Q: What is the target, and where is its site?

A: It is the IL-18 binding protein of Cervidpoxvirus. The site spans strands, loops and a little helix, with tyrosines and hydrophobic residues among polar ones. Every structure and outcome here is a computed prediction, not an assay result.

Q: The target sequence is: MIKGILIFSIIYFTAVYGKNDCVKKRDLVIHVPTKQTEETILECRGTTYFKQYGYVYWIIGDNMLVNQADKNHYSENLQIPTKKTDCYNLPEAYLTLKNITEEMKHTKISCVLVDLKTPLKETIILQNIWDCFNTSSYSLP

The starting antibody Fv, numbered sequentially along each chain, is: VH: DVQLKQSGSSLVQPSQSLSVTCTVSGFSLTNQFMHWVRQSPGKGLEWLGVIISSDEKLYNAAFISRLSITKDNSKSQVFFKMNSLQARDTAIYYCARLHHFNPDLEQRDYWGQGTSVTVSS VL: DIQVTQTPSSLSASLGGKVTITCKTSQDIFILLAWYQHKPGKGPRLLIHYVVDLEPGIPSRFSGSGSGRDYSFSISNLEPEDIATYYCLQQVGHQTFGGGTKLEIK

Here is the predicted structure of the unmutated complex.
């Protein structure tokens, strides 16, 4: 089973040599599994050309960090240490959703990439994502 | 066991330069964010800049023309230099390692004791 | 650079009361906001980071809230030790302190 949307762009940037030759890329992607399971894991993957600084974190609703959220429903696992290439810092964070309720399916879930520029933010609502997979065909780019 | 100890001058003549050295212990400066902040009677707290490495620095735009922050990882020292001081630059200058939730970086604030600088007229 | 407007610039309140201080930013700062206490003769003291995360040793009567461009900080059950100046700090890129709020207890 192919998991959600797979981003290939990170592999292409590992071929850039030297700090002066690196493309200044910043990117943020959330991967959502195509179907709900009893324990659903979301993946947040960032890319930043700031080699010494860059991380990602999850926000539930408007301003709740995972460590403030209900442990029966939400937990976070960070990739430690942060992955690095010659050109990029590649932070990853995983959000585990357990005992998913109807309220949770309609709650905004966001991931934020923080580096030395304006942060990037991606937001999803699970119901919207899963309705897309259940009711329509999709094409990969 | 983390400590930031500041040195440098306390009295500066107008148009002269200020130099402050921040010596750290209890951690390695490599890949650490070291901030400078000042407190003045007229403006309260002002962020001046941050250094991560020789190639990764940010300066407050109001100070960029006269501010230089450098460091020496092997000596555990961060150097702050500001040129062309005037009376309005009278303040307490702090080095700090500010909080960060990234587990690869420090999670708590640590501040130097401050360096009181008076610009005489 | 991101502008920060902190209000009010000063306030006076009674012991046991509650105060609220606000910071508005010129753009979304993605909850990268901290609250500091500053007392004469001492360095700045971090109270709250990431809007809501209370620092160890800080009493639960201190609290924060907000998102986007609008953030609030409250102290309940005011005590004499709370006499200080309070600052928000936005932490996106070039960081910016608010103008400060001087708290007096009458």
């Amino acid at each position: 089973m192919i998991k959600g949307i797979l981003i290939f762009s990170i592999i292409y940037f590992t071929a850039v040599y030297g700090k002066n030759d690196c493309v200044k890329k910043r990117d943020l992607v959330i991967h959502v599994p195509t179907k709900q399971t009893e324990e659903t894991i979301l993946e947040c993957r960032g890319t930043t050309y700031f080699k010494q600084y860059g991380y990602v974190y999850w926000i539930i609703g408007d301003n709740m960090l995972v460590n403030q959220a209900d442990k029966n429903h939400y937990s976070e696992n960070l990739q430690i240490p942060t992955k690095k290439t010659d050109c990029y810092n590649l932070p990853e964070a995983y959000l585990t959703l357990k005992n998913i309720t109807e309220e949770m399916k309609h709650t905004k879930i966001s991931c934020v990439l923080v580096d030395l520029k304006t942060p990037l933010k991606e937001t999803i609502i699970l119901q919207n994502i899963w309705d897309c997979f259940n009711t329509s065909s999709y094409s990969l780019p | 066991d983390v400590q930031l100890k500041q040195s440098g001058s306390s009295l500066v003549q107008p148009s002269q330069s200020l130099s402050v050295t921040c010596t750290v212990s209890g951690f390695s400066l490599t890949n650490q964010f070291m901030h400078w902040v000042r407190q003045s009677p007229g403006k309260g707290l002002e962020w001046l800049g941050v250094i991560i490495s020789s190639d990764e620095k940010l300066y407050n735009a109001a100070f960029i023309s006269r501010l230089s922050i450098t460091k020496d990882n092997s000596k555990s020292q961060v150097f702050f230099k500001m040129n062309s001081l005037q009376a309005r630059d009278t303040a307490i200058y702090y080095c700090a390692r500010l909080h960060h939730f990234n587990p690869d970086l420090e999670q708590r604030d640590y501040w130097g004791q401050g360096t009181s600088v008076t610009v005489s007229s | 650079d991101i502008q920060v407007t902190q209000t009010p610039s000063s306030l006076s309140a009674s012991l046991g009361g509650k105060v609220t201080i606000t910071c508005k930013t010129s753009q979304d700062i993605f909850i990268l906001l901290a609250w500091y206490q500053h007392k004469p003769g001492k360095g700045p003291r971090l109270l709250i980071h990431y809007v809501v995360d209370l620092e160890p040793g800080i009493p639960s009567r201190f609290s924060g809230s907000g998102s986007g461009r609008d953030y609030s900080f409250s102290i309940s059950n005011l005590e004499p030790e709370d006499i200080a100046t309070y600052y928000c700090l936005q932490q996106v890129g070039h960081q910016t302190f608010g103008g400060g709020t001087k708290l007096e207890i009458k």

One variant puts aspartate in place of heavy-chain Asn31, which hydrogen-bonds to target Gln52, and of heavy-chain Glu56, which grazes that loop. It adds tryptophan in place of light-chain Phe30, which packs against target Pro119 and Lys121. What happens?

A: It ranks lower, so the start remains the current lead. The model cannot place it reliably, leaving the cause unclear.

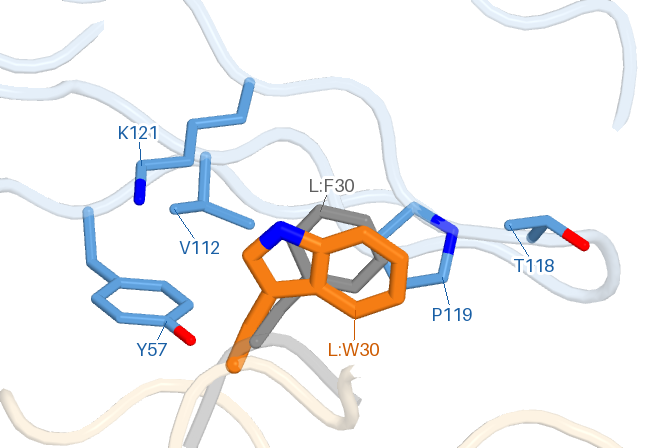
Tryptophan (new, orange) in place of light-chain Phe30 (old, gray), with target Tyr57, Pro119 and Lys121 (blue). Dashes in these pictures mark polar contacts in a single prediction; the text goes by what most predictions agree on, which may be fewer bonds.

Q: What about leucine in place of heavy-chain Asn102, against target Tyr55, and asparagine in place of light-chain Gln27, which has no steady contact?

A: Predicted affinity is essentially unchanged, and neither is kept. Leucine also reaches target Tyr57 and Leu78, but heavy-chain Pro103 loses Leu78, so gains and losses may cancel.

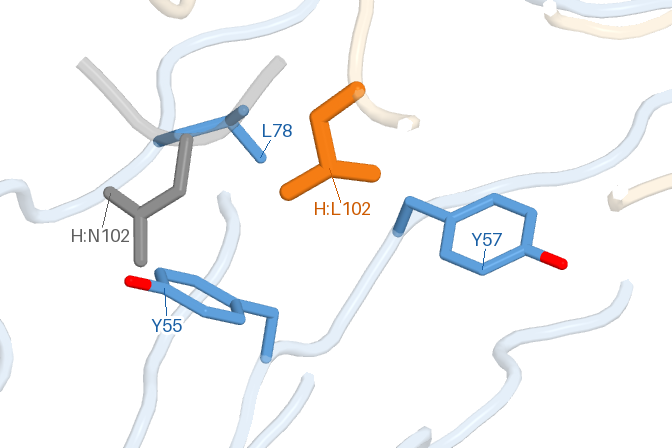
Leucine in place of heavy-chain Asn102, old binder overlaid on the new pose, with target Tyr55, Tyr57 and Leu78.

Q: And glycine in place of heavy-chain Phe101, against target Tyr55 and Tyr57, with threonine in place of light-chain Val92, against target Pro119?

A: The modelled interaction gets stronger, making this the current lead. Glycine's backbone hydrogen-bonds to Tyr55, while threonine keeps Pro119. Losing the ring may let the loop settle closer, though neither mutation is isolated.

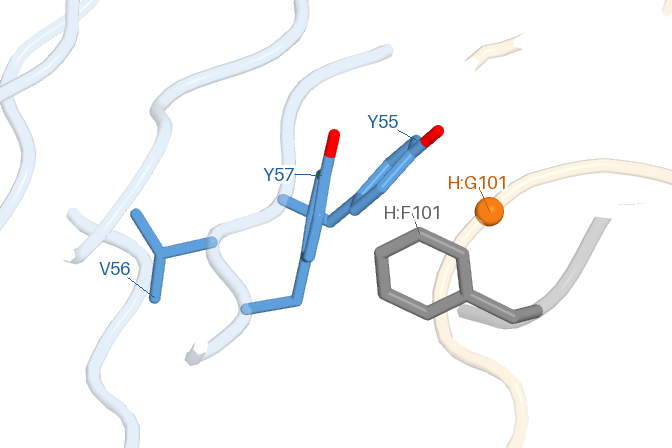
Glycine in place of heavy-chain Phe101, with target Tyr55 and Tyr57.

Q: Heavy-chain Asp104 now sits near target Glu76, a like charge. What about glutamine there, with leucine in place of light-chain Phe30, against target Val112, Pro119 and Lys121?

A: It ranks about level, and the current lead stays. Glutamine hydrogen-bonds to Glu76, and leucine keeps the ring's partners. Relieving the repulsion brings no net gain, perhaps because leucine fills the space less well.

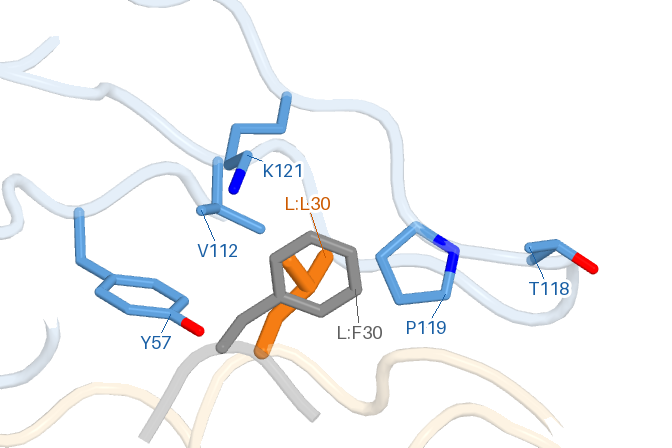
Leucine in place of light-chain Phe30, with target Val112, Pro119 and Lys121.

Q: Heavy-chain Glu56 now touches target Phe50 and hydrogen-bonds to the backbone of Lys51 and Gln52. What about phenylalanine there, with tryptophan in place of light-chain Phe30, beside target Pro119?

A: Predicted affinity decreases sharply, and both are dropped. Phenylalanine still meets Phe50 but cannot make those hydrogen bonds, and tryptophan loses Pro119, possibly through excess bulk. Either could be responsible.

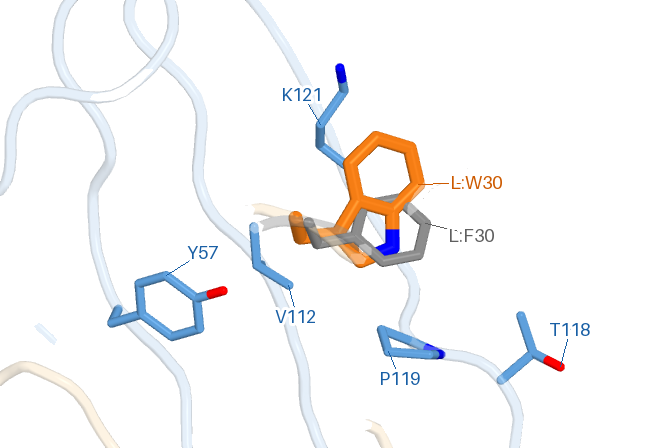
Tryptophan in place of light-chain Phe30, with target Val112, Pro119 and Lys121.

Q: Suppose aspartate goes in place of that same Glu56, arginine in place of heavy-chain Asn102, beside target Tyr55, and asparagine in place of light-chain Ile31, against target Tyr57, Ile59, Asn63 and Leu65?

A: That underperforms in silico and is set aside. Arginine forms a salt bridge with target Glu76, but aspartate only grazes its loop and asparagine barely reaches Asn63. Uncovering the hydrophobic patch beneath Ile31 is a likely cost.

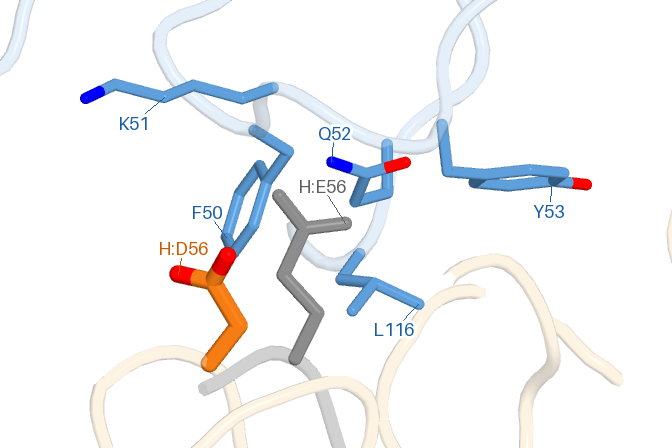
Aspartate in place of heavy-chain Glu56, with target Phe50, Lys51 and Gln52.

Q: How about glycine in place of heavy-chain Asn102, against target Tyr55, and methionine in place of light-chain Asp53, hydrogen-bonded to target Gln68?

A: Predicted affinity increases, and this becomes the current lead. Glycine hardly contacts Tyr55, while methionine rests on target Leu65. Covering that greasy side chain may outweigh an exposed hydrogen bond, though added loop freedom could also contribute.

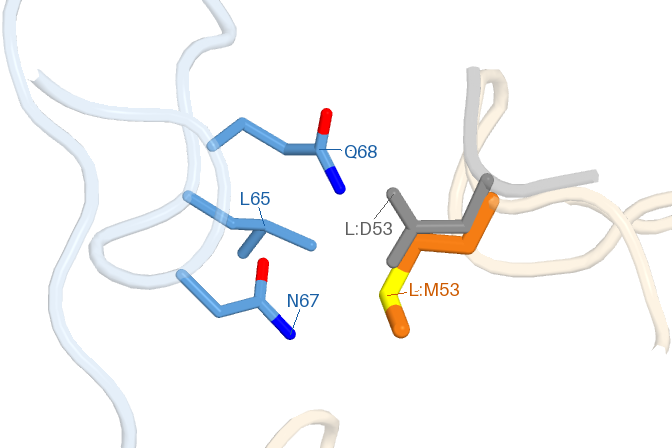
Methionine in place of light-chain Asp53, with target Leu65 and Gln68.

Q: What of aspartate in place of heavy-chain Phe33, against target Tyr53, with methionine in place of light-chain Phe30 and valine in place of light-chain Thr92, both touching target Pro119?

A: It ranks far lower and is discarded. Both light-chain replacements keep their contacts, whereas aspartate nearly loses Tyr53. A short, charged group probably covers that ring poorly.

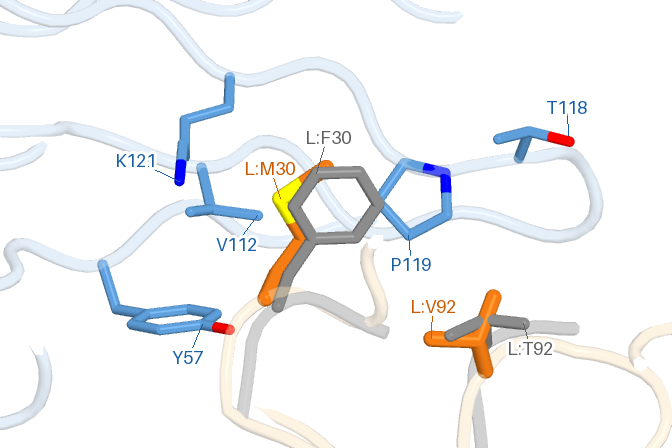
Methionine and valine in place of light-chain Phe30 and Thr92, with target Val112, Pro119 and Lys121.

Q: On the heavy chain, what about leucine in place of Phe33, aspartate in place of Glu56 and arginine in place of Leu58? The old residues touch target Tyr53, Phe50 and Leu116, respectively.

A: This outperforms the current lead in silico and replaces it. All keep their partners, and arginine adds a hydrogen bond to the Leu116 backbone, which may help despite the like charge of target Lys117 nearby. Aspartate at 56 also appears in lower-ranked variants, so its own effect is uncertain.

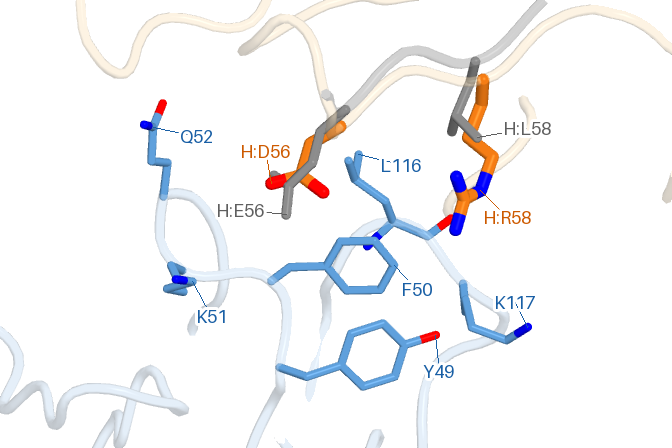
Aspartate and arginine in place of heavy-chain Glu56 and Leu58, with target Phe50, Leu116 and Lys117.

Q: And threonine in place of heavy-chain Ser53, which brushes target Gln52, with tyrosine in place of light-chain Phe30 and asparagine in place of light-chain Thr92, both against target Pro119?

A: The modelled interaction gets much weaker, so none is kept. No dependable pose emerges, and contacts cannot explain the drop.

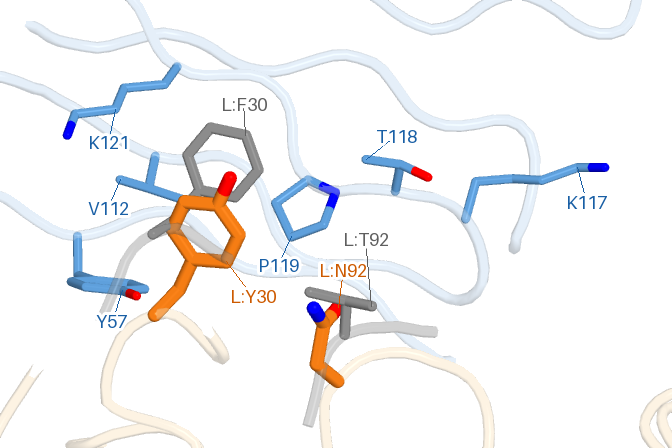
Tyrosine and asparagine in place of light-chain Phe30 and Thr92, with target Val112, Pro119 and Lys121.

Q: On the light chain, what about alanine in place of Phe30, beside target Pro119, asparagine in place of Ile31, on the Ile59 patch, and leucine in place of Val51, which lacks steady contact?

A: Predicted affinity decreases, and the current lead stands. Alanine loses target Pro119 and Lys121, and asparagine loses Tyr57, Ile59 and Leu65. Asparagine's new hydrogen bond to the target Asp62 backbone and leucine's contact with Asn63 apparently cannot repay that packing.

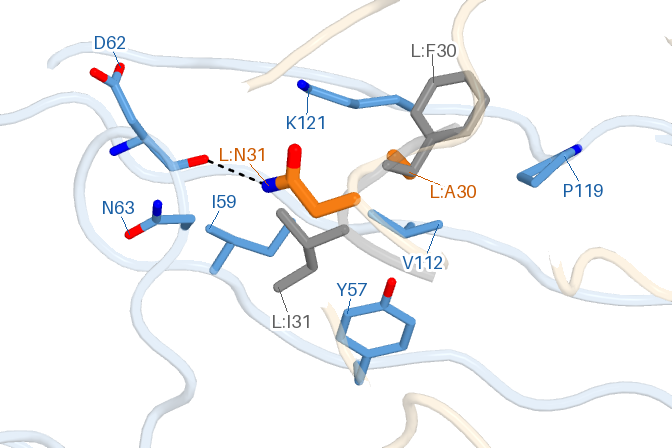
Alanine and asparagine in place of light-chain Phe30 and Ile31, with target Tyr57, Ile59 and Pro119.

Q: What about valine in place of heavy-chain Leu33, on target Tyr53, with phenylalanine in place of both light-chain Leu32, on target Tyr57 and Val114, and light-chain Tyr50, on Tyr57 and Leu65?

A: This variant ranks lower and goes no further. Of those contacts, only the one between position 32 and Tyr57 disappears. A rigid ring may fit worse there, although the other mutations could matter.

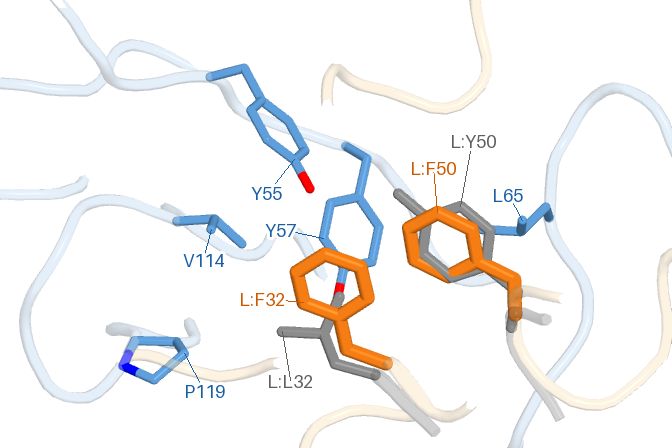
Phenylalanine in place of light-chain Leu32 and Tyr50, with target Tyr57, Leu65 and Val114.

Q: Consider tyrosine in place of heavy-chain Gln32 and glutamate in place of heavy-chain Asp55, neither in steady contact, plus serine in place of light-chain Val52, which skims target Gln68.

A: The modelled interaction gets stronger, and the current lead takes all three. Serine hydrogen-bonds to Gln68, plausibly suiting that amide better than valine does. The heavy-chain replacements make no steady contact, so any effect of theirs is unexplained.

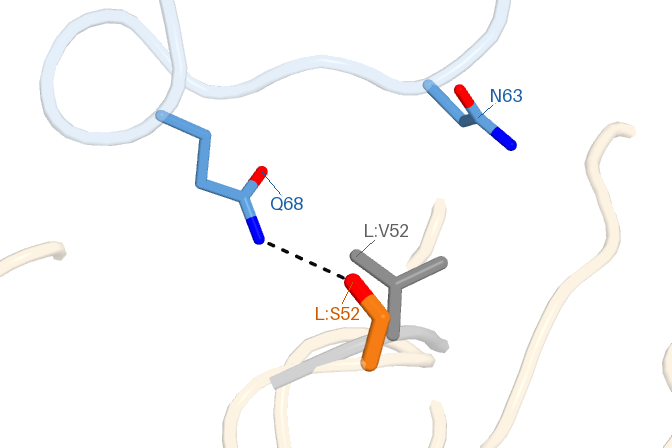
Serine in place of light-chain Val52, with target Asn63 and Gln68.

Q: And isoleucine in place of heavy-chain Asp56, against target Phe50, with tyrosine in place of light-chain Leu32, against target Tyr57 and Val114?

A: It underperforms badly in silico and is dropped. Its pose is too uncertain to read, though both echo earlier setbacks involving a hydrophobic residue at 56 or a ring at 32.

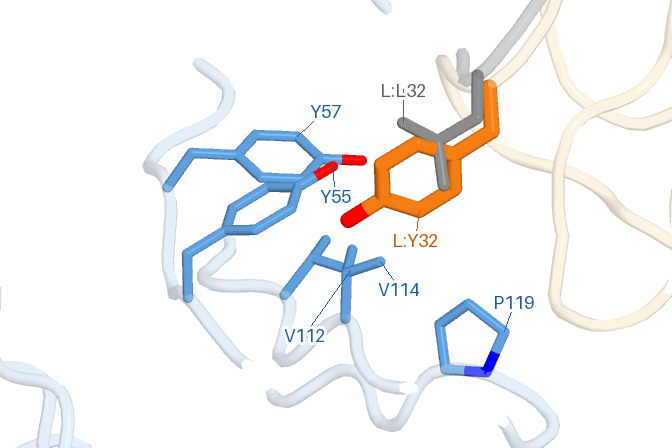
Tyrosine in place of light-chain Leu32, overlaid on the earlier design's pose, with target Tyr57 and Val114.

Q: Which design is best overall?

A: The current lead, which ranks far higher than the start and has a confidently predicted interface. It carries heavy-chain Tyr32, Leu33, Glu55, Asp56, Arg58, Gly101 and Gly102, and light-chain Ser52, Met53 and Thr92.

Its sequence is: VH: DVQLKQSGSSLVQPSQSLSVTCTVSGFSLTNYLMHWVRQSPGKGLEWLGVIISSEDKRYNAAFISRLSITKDNSKSQVFFKMNSLQARDTAIYYCARLHHGGPDLEQRDYWGQGTSVTVSS VL: DIQVTQTPSSLSASLGGKVTITCKTSQDIFILLAWYQHKPGKGPRLLIHYVSMLEPGIPSRFSGSGSGRDYSFSISNLEPEDIATYYCLQQTGHQTFGGGTKLEIK

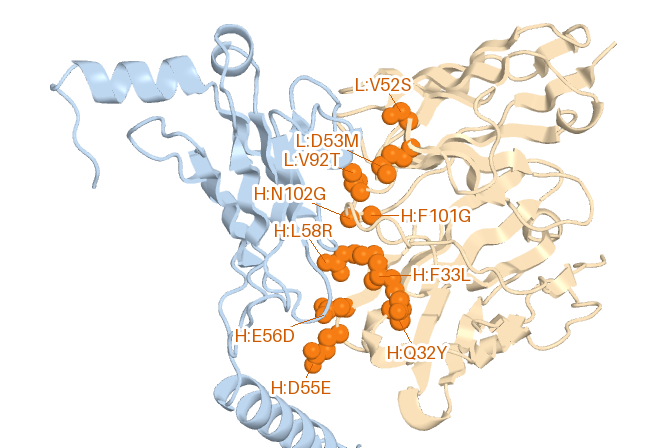
The final complex, target pale blue and binder pale orange, with side chains differing from the start as orange spheres.

Q: What does this target want from a binder?

A: The predictions favor hydrophobic light-chain cover: Phe30 on target Val112, Pro119 and Lys121, Ile31 on Tyr57, Ile59 and Leu65, Leu32 on Tyr57 and Val114, and Tyr50 and Met53 on Leu65. Small hydroxyl-bearing residues suit the edges, with Ser52 at target Gln68 and Thr92 at Pro119.

On the heavy chain, they favor a hydrophobic residue at 33 against target Tyr53, an acidic one at 56 beside Phe50, arginine at 58 reaching the Leu116 backbone, and glycines at 101 and 102 near Tyr55.

They disfavor variants with tryptophan, tyrosine or alanine at light-chain 30, asparagine at 31 or a ring at 32, and those with aspartate at heavy-chain 33 or a hydrophobic residue at 56. Since mutations always come in groups, these single-position preferences remain inferences.